# A nanobody against a bacterial heavy metal transporter

Exposed hydrophobic side chains, backbone groups and flexible charges sit side by side at this site. A binder has to cover the greasy parts without stripping water from polar atoms and leaving them unpartnered. The target was a heavy metal transporter from the Terrabacteria group, possibly a single domain of it, and the binder was a nanobody.

Target sequence: MRKIARIENLDCAVCAAKLEKAISDIAGVNAASLNFISQRLSLDINDAEYASAVEKIHKVAKKLEPDCVIKGL

Starting nanobody: QVQLQESGGGLVQAGGSLRLSCAASGNIFRIEAMGWYRQAPGKERELVAGIISDGRTKYADSVKGRFTISRDNAKNTVYLQMNSLKPEDTAVYYCAVELSPEGDPFLVRSYWGQGTQVTVSS

Predicted complex (target, then binder):
């Protein structure tokens, strides 16, 4: 399952790179690309693990970047 | 594949100007954004300026009013006009392009130039 999400309130490029890596490491996430300039998060998620992976994506984002908001998942 | 060609760096006196260019070529389906980052010794890389395909621009607070980003869509080229340069602007400047390649128009990836040195002497 392929998804495009938006990331708001993420103002640090180094922080964006760390968040991308953390999302890429989540079980069920086959690919993640966080584009800091365009504020775009492109995801390829295993269909069977979609709900679990989305929950973990939000949890990781809240932990690493408490102010950021991911929309469109 | 995708190649980025940067030019325009160098040594300049404080108060002077430089213009950076970065041309993207190769297997490109769509460019979503282009921009410039910089990294000074001992510091983290930061976004200096960005331009998005819808025309929006972004600038670091430290460069607002002095730097102008622009693009030439026919040439897939982004420019950074740097005016009123200060010693604090000394850094390696990296072109960055967010694009989807041919064959995978869905997944937008980030591509980076090799960097060009900008040195501003007082």
């Amino acid at each position: 399952m392929r998804k495009i999400a938006r990331i708001e309130n993420l103002d640090c490029a180094v922080c964006a790179a760390k968040l991308e890596k953390a999302i890429s490491d989540i079980a069920g996430v086959n690919a993640a690309s966080l584009n800091f300039i365009s504020q775009r998060l492109s995801l390829d998620i295993n269909d069977a693990e979609y709900a679990s992976a989305v929950e973990k994506i939000h949890k990781v984002a809240k932990k690493l970047e408490p102010d950021c908001v991911i929309k469109g998942l | 594949q995708v190649q980025l060609q940067e030019s325009g760096g160098g040594l300049v006196q404080a108060g002077g100007s430089l213009r950076l260019s970065c041309a993207a070529s190769g297997n490109i389906f769509r460019i979503e954004a282009m921009g410039w980052y910089r990294q000074a010794p001992g510091k983290e890389r930061e976004l200096v300026a960005g331009i998005i395909s819808d025309g929006r621009t972004k600038y670091a607070d430290s460069v607002k009013g002095r730097f102008t980003i622009s693009r030439d869509n026919a040439k897939n080229t982004v420019y950074l006009q740097m005016n009123s340069l200060k010693p604090e602007d000394t850094a390696v400047y990296y072109c960055a392009v967010e694009l989807s390649p041919e064959g995978d128009p869905f997944l937008v990836r980030s591509y980076w130039g090799q960097g060009t040195q900008v040195t501003v002497s007082s």

Every structure and binding outcome described here was computed, not measured. Numbering runs sequentially along each chain, without an antibody scheme. A script chose substitutions, always in the nanobody, and each design was compared with the baseline, the best design up to that point.

## CDR2 and CDR3 along the target's loop and strands

The first design made I52L in CDR2, where isoleucine rested against the target's loop residues I37 and S38. Predicted binding was about the same, so the baseline stayed. Leucine reached the same partners, suggesting that either shape could cover this spot.

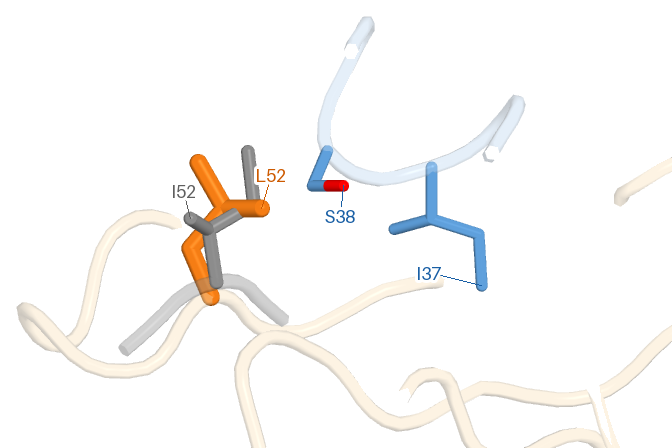
I52L beside target I37 and S38, with the old side chain gray, the new one orange and target residues blue. In every panel, a dashed line is a polar contact in that particular model; the discussion ignores those that don't recur across predictions.

Next came P101L, G103E, L107F and V108P in CDR3. P101 and G103 had no lasting target contacts, L107 lay against target S42, and V108 touched target N35 and R40 while its backbone hydrogen-bonded to S33 and N35. Predicted binding was stronger, and all four entered the baseline. F107 spread over target A31, S33, S42 and L43, P108 kept the backbone bonds, and L101 and E103 stayed clear. Broader strand coverage and a stiffer loop may have helped, but no substitution was isolated.

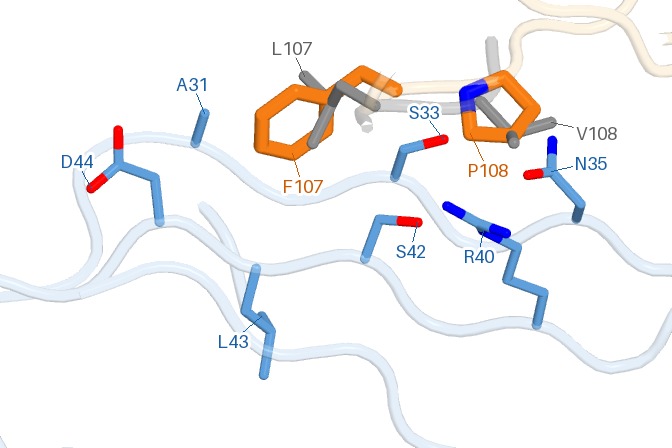
L107F and V108P with target A31, S33, N35, R40, S42, L43 and D44.

E98H and D104Q followed. D104 made no consistent contact, whereas E98 touched target N35 and I37 and hydrogen-bonded to the backbone of F36, I37 and S38 and to the S38 side chain. The design ranked far lower, and the complex could not be modelled reliably. Histidine probably could not imitate a carboxylate accepting bonds from successive backbone NH groups, although D104Q may have contributed.

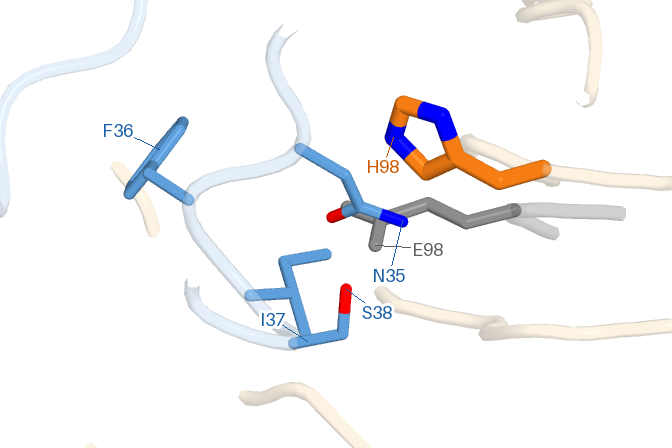
E98H with target N35, F36, I37 and S38.

K58R changed a CDR2 lysine that only grazed target F36, I37 and Q39. Computed binding went up, and R58 joined the baseline. The arginine hydrogen-bonded to the backbone of F36 and I37. Its broad guanidinium group likely bridged carbonyl oxygens more readily than lysine's single amine.

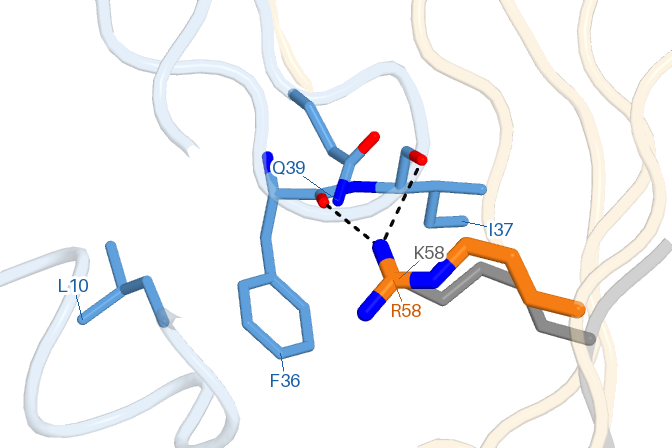
K58R with target L10, F36, I37 and Q39.

Another design combined G35R, E98D, F106D and F107T. G35 skimmed target I37 and E98 held the loop backbone. F106 covered target R2, K3, I4 and S42 with a backbone bond to R40, while F107 covered A31, S42 and L43. It was predicted to bind far worse, with no trustworthy placement on the target. Crowding at 35, shorter reach at 98 and loss of the rings were all plausible causes.

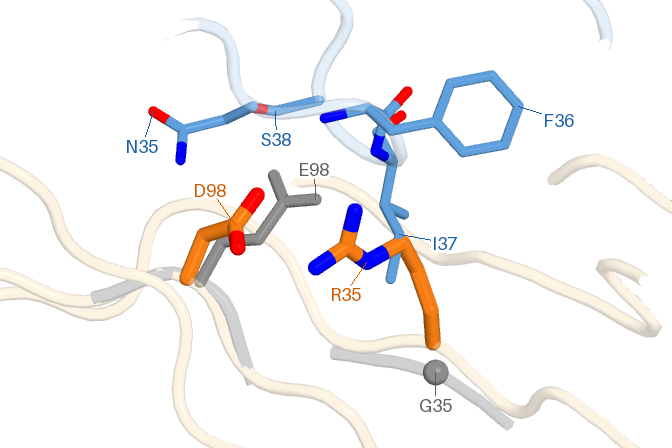
E98D and G35R, laid onto the earlier design's pose, with target N35, F36, I37 and S38.

## The rim near target R40 and Q39

P108Y replaced the proline that leaned on target R40 and made backbone bonds to S33 and N35. This was expected to reduce affinity. Tyrosine touched N35 and R40 and hydrogen-bonded to R40, but the S33 bond disappeared, as did the salt bridge from nanobody E32 to target R40. The large ring may have disturbed the arrangement around that arginine, at a cost its new contacts did not repay.

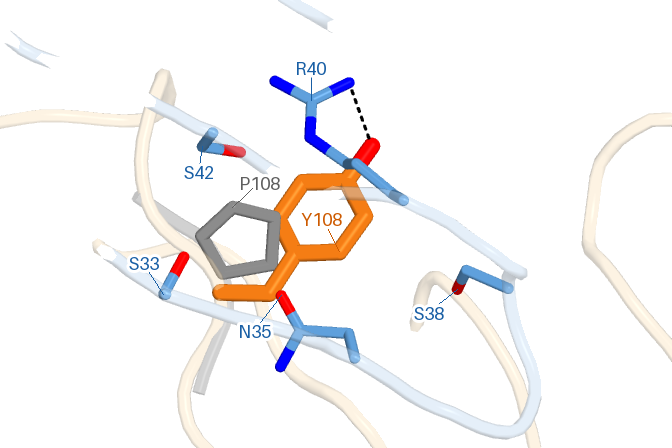
P108Y with target S33, N35, S38, R40 and S42.

R56K altered a CDR2 arginine that hydrogen-bonded to target Q39 while sitting near the like charge of target R6. Predicted binding was weaker. Lysine found no regular partner, which suggested that arginine's reach and hydrogen bonding mattered more here than charge alone.

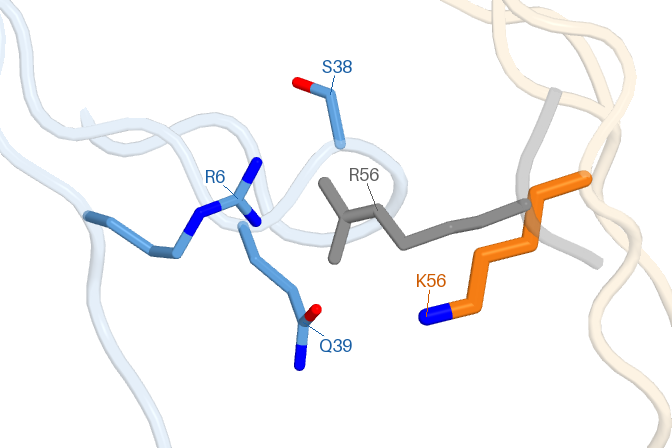
R56K with target R6, S38 and Q39.

## CDR1 and the neighbouring loops

A33V and G35D enlarged two small CDR1 residues: A33 nestled against target I37 and S38, and G35 just brushed I37. Computed binding went down sharply. V33 added contact with target N35 and D35 hydrogen-bonded to it, but the nanobody settled in a different position and its E32 lost target R40. There was probably too little room for one or both side chains.

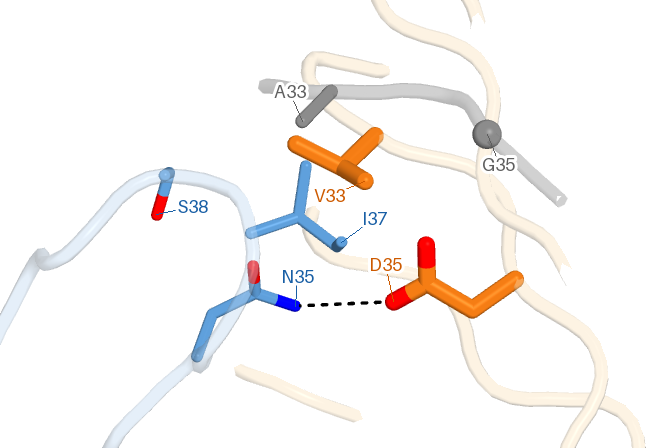
A33V and G35D with target N35, I37 and S38.

The next design carried E32D, I51Y, E98D and F106L. E32 paired with target R40, I51 lightly touched I37, E98 gripped the loop backbone and F106 lay across the strands. It ranked much lower. D32 lost the salt bridge, D98 lost the bond to target F36, and L106 only grazed R2, while Y51 remained marginal. The shorter side chains apparently fell short of their partners, though their separate costs were unknown.

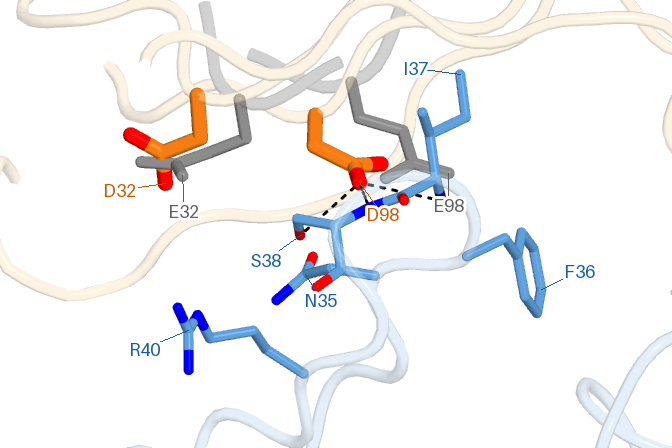
E98D and E32D with target N35, F36, I37, S38 and R40.

A33H, F106I, F107W and S110E were tried together. A33 adjoined target I37 and S38, the phenylalanines covered the strands, and S110 skimmed target N35. Predicted binding was far weaker, and no dependable complex emerged. Added bulk at 33 or 107, or the missing ring at 106, could have spoiled the fit.

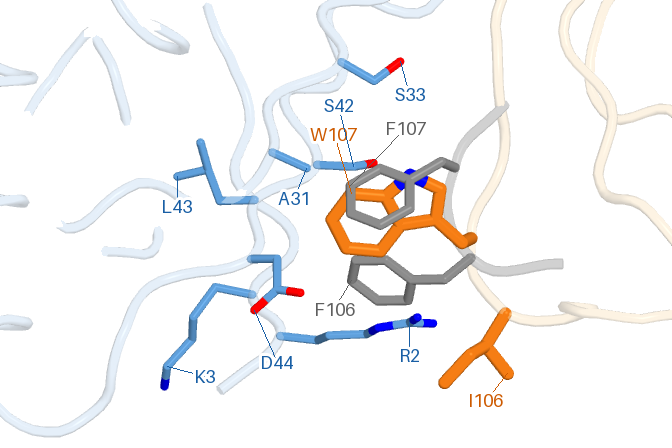
F107W and F106I with target R2, K3, A31, S33, S42, L43 and D44.

Then came E32G, R58I, E98L and F107T, at residues that paired with target R40 (E32), bonded to the loop backbone (R58 and E98) and covered A31, S42 and L43 (F107). This design was predicted to bind much worse, and its position on the target was uncertain. Isoleucine and leucine side chains cannot hydrogen-bond, so the loop likely lost its polar partners, but the other substitutions could also have mattered.

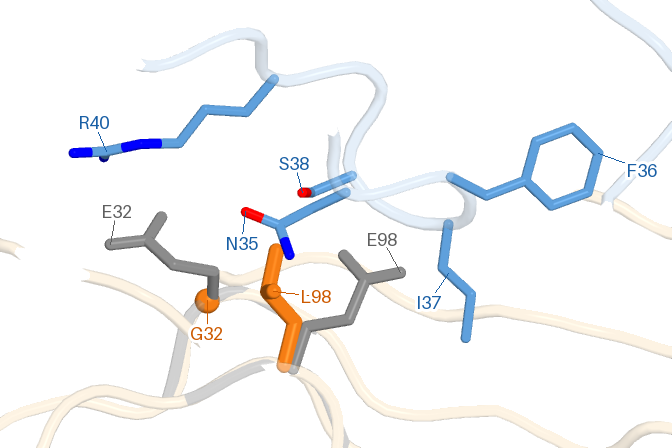
E98L and E32G, laid onto the earlier design's pose, with target N35, F36, I37, S38 and R40.

## Position 56 and the span of CDR3

R56W and F106Q changed the partner of target Q39 and the ring over target R2, K3, I4 and S42. The pair was expected to reduce affinity greatly. The nanobody moved, W56 made no persistent contact, and Q106 merely brushed target A31. A flexible amide was probably a poor replacement for a flat hydrophobic ring, and losing the Q39 bond may have added to the cost.

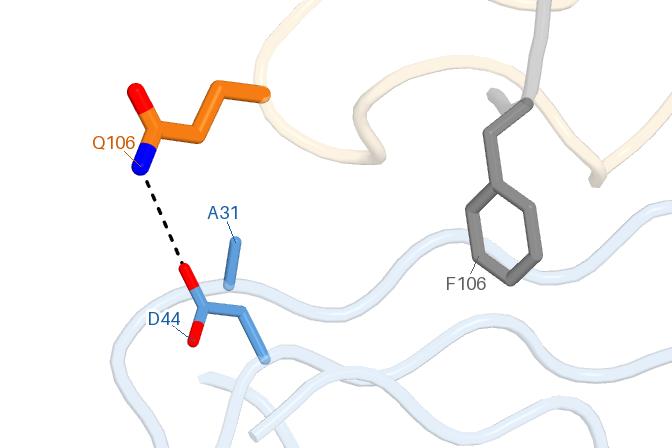
F106Q with target A31 and D44, the old binder laid onto the new pose.

E32Q, R56F, R109D and S110F altered the partners of target R40 and Q39, along with two CDR3 residues that grazed target N35. Computed binding fell steeply. F110 reached target I37, but Q32 and D109 lacked stable contacts, F56 only skimmed Q39, and nanobody R58 lost its bond to the I37 backbone. The added hydrophobic contact seemingly could not offset the polar losses.

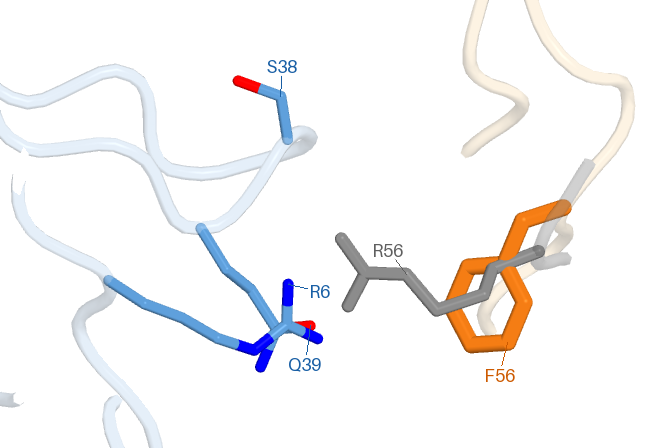
R56F with target R6, S38 and Q39.

S100L and P105R changed two CDR3 residues without lasting target contacts. The design ranked higher and became the baseline. L100 lightly touched target R40 and R105 stayed free. Nanobody F106 gained target L43 and F107 touched S33, although P108 lost its backbone bonds and nanobody R30 approached the like-charged R40. The loop may have reseated its rings, but the contacts did not clearly explain the gain.

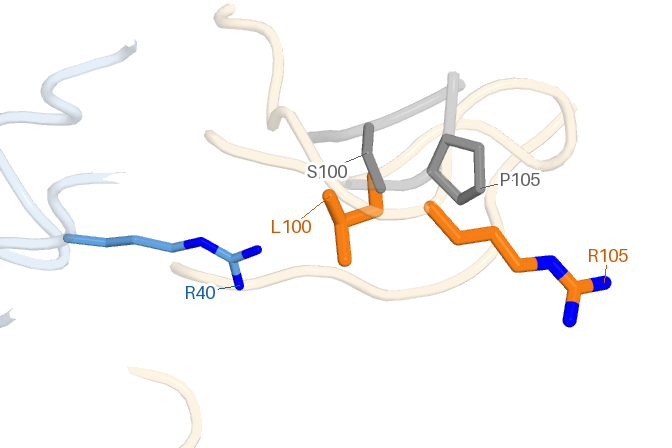
S100L and P105R with target R40.

## Side chains around target I37 and R40

I52L returned, now with P108S. I52 lay against target I37 and S38, and P108 against N35 and R40. Predicted binding was much weaker. L52 kept only S38, and S108 made a backbone bond to S33 but gave up proline's packing. Because I52L had been neutral in the starting design, the smaller, more flexible serine was the likelier cause, though it was not tested alone.

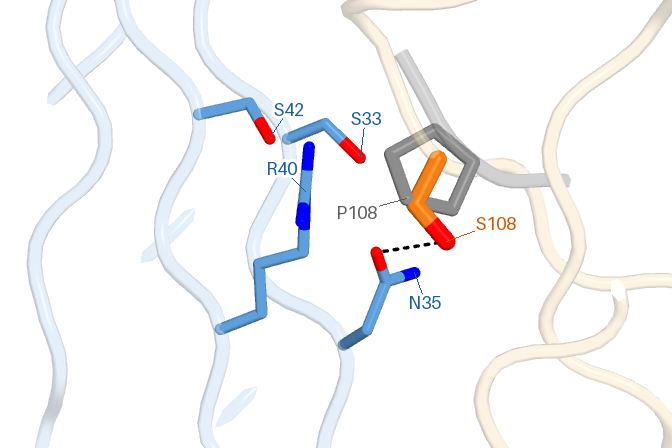
P108S with target S33, N35, R40 and S42.

F106L was tested by itself, replacing the ring that spanned target R2, K3, I4, S42 and L43 and whose residue made a backbone bond to R40. It was predicted to bind far worse. Leucine only brushed R2 and I4, and the backbone bond was gone. Hydrophobicity alone appeared insufficient, and the ring's breadth was probably needed.

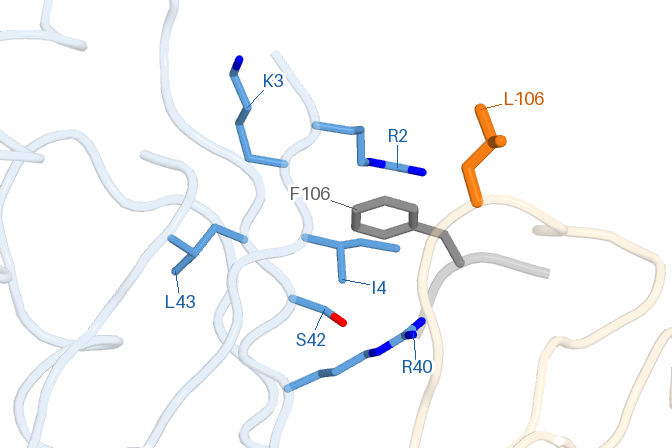
F106L with target R2, K3, I4, R40, S42 and L43.

E32D, also alone, shortened the acid that paired with target R40. Computed binding went down by a wide margin. The salt bridge survived, but nanobody F106 lost its backbone bond to R40 and its contact with L43, and P108 no longer rested on R40. Reaching the shorter acid may have pulled the arginine out of register with CDR3.

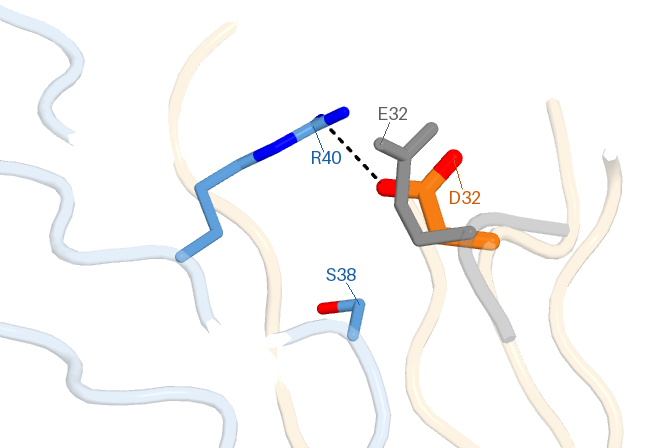
E32D with target S38 and R40.

## What the target wants from a binder

The best design was the one that added S100L and P105R, also carrying K58R, P101L, G103E, L107F and V108P. It ranked far higher than the start, and its interface was modelled with confidence.

Final nanobody: QVQLQESGGGLVQAGGSLRLSCAASGNIFRIEAMGWYRQAPGKERELVAGIISDGRTRYADSVKGRFTISRDNAKNTVYLQMNSLKPEDTAVYYCAVELLLEEDRFFPRSYWGQGTQVTVSS

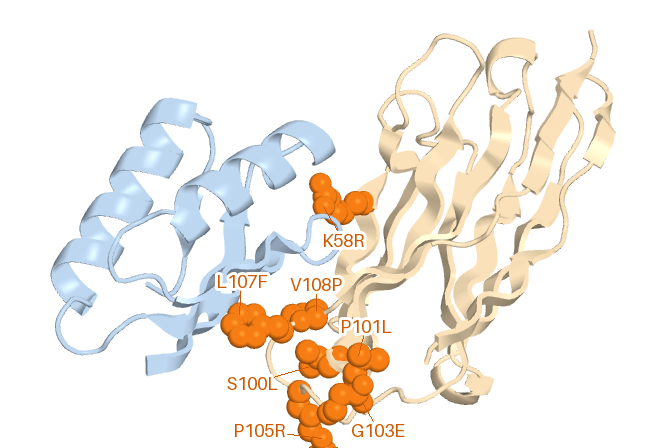
The final complex, target pale blue and binder pale orange, with side chains that differ from the start as orange spheres.

At the target's F36 to S38 loop, the predictions favored polar partners for the backbone, namely nanobody E98 and R58, surrounded by hydrophobic cover from A33, Y37, L47 and I52. Across the strands they favored phenylalanine at nanobody positions 106 and 107, followed by a compact proline at 108. At the rim they preferred full-length E32 for target R40 and R56 for target Q39. Single substitutions supported the choices at 32, 56, 58, 106 and 108, whereas the evidence for 33, 35, 98 and 107 came only from combined changes.

The predictions argued against adding bulk at nanobody 33 and 35, shortening or neutralizing the glutamates at 32 and 98, and trading the ring at 106 for a smaller side chain. Keeping a charge or gaining a hydrogen bond was not enough when the neighbouring contacts suffered.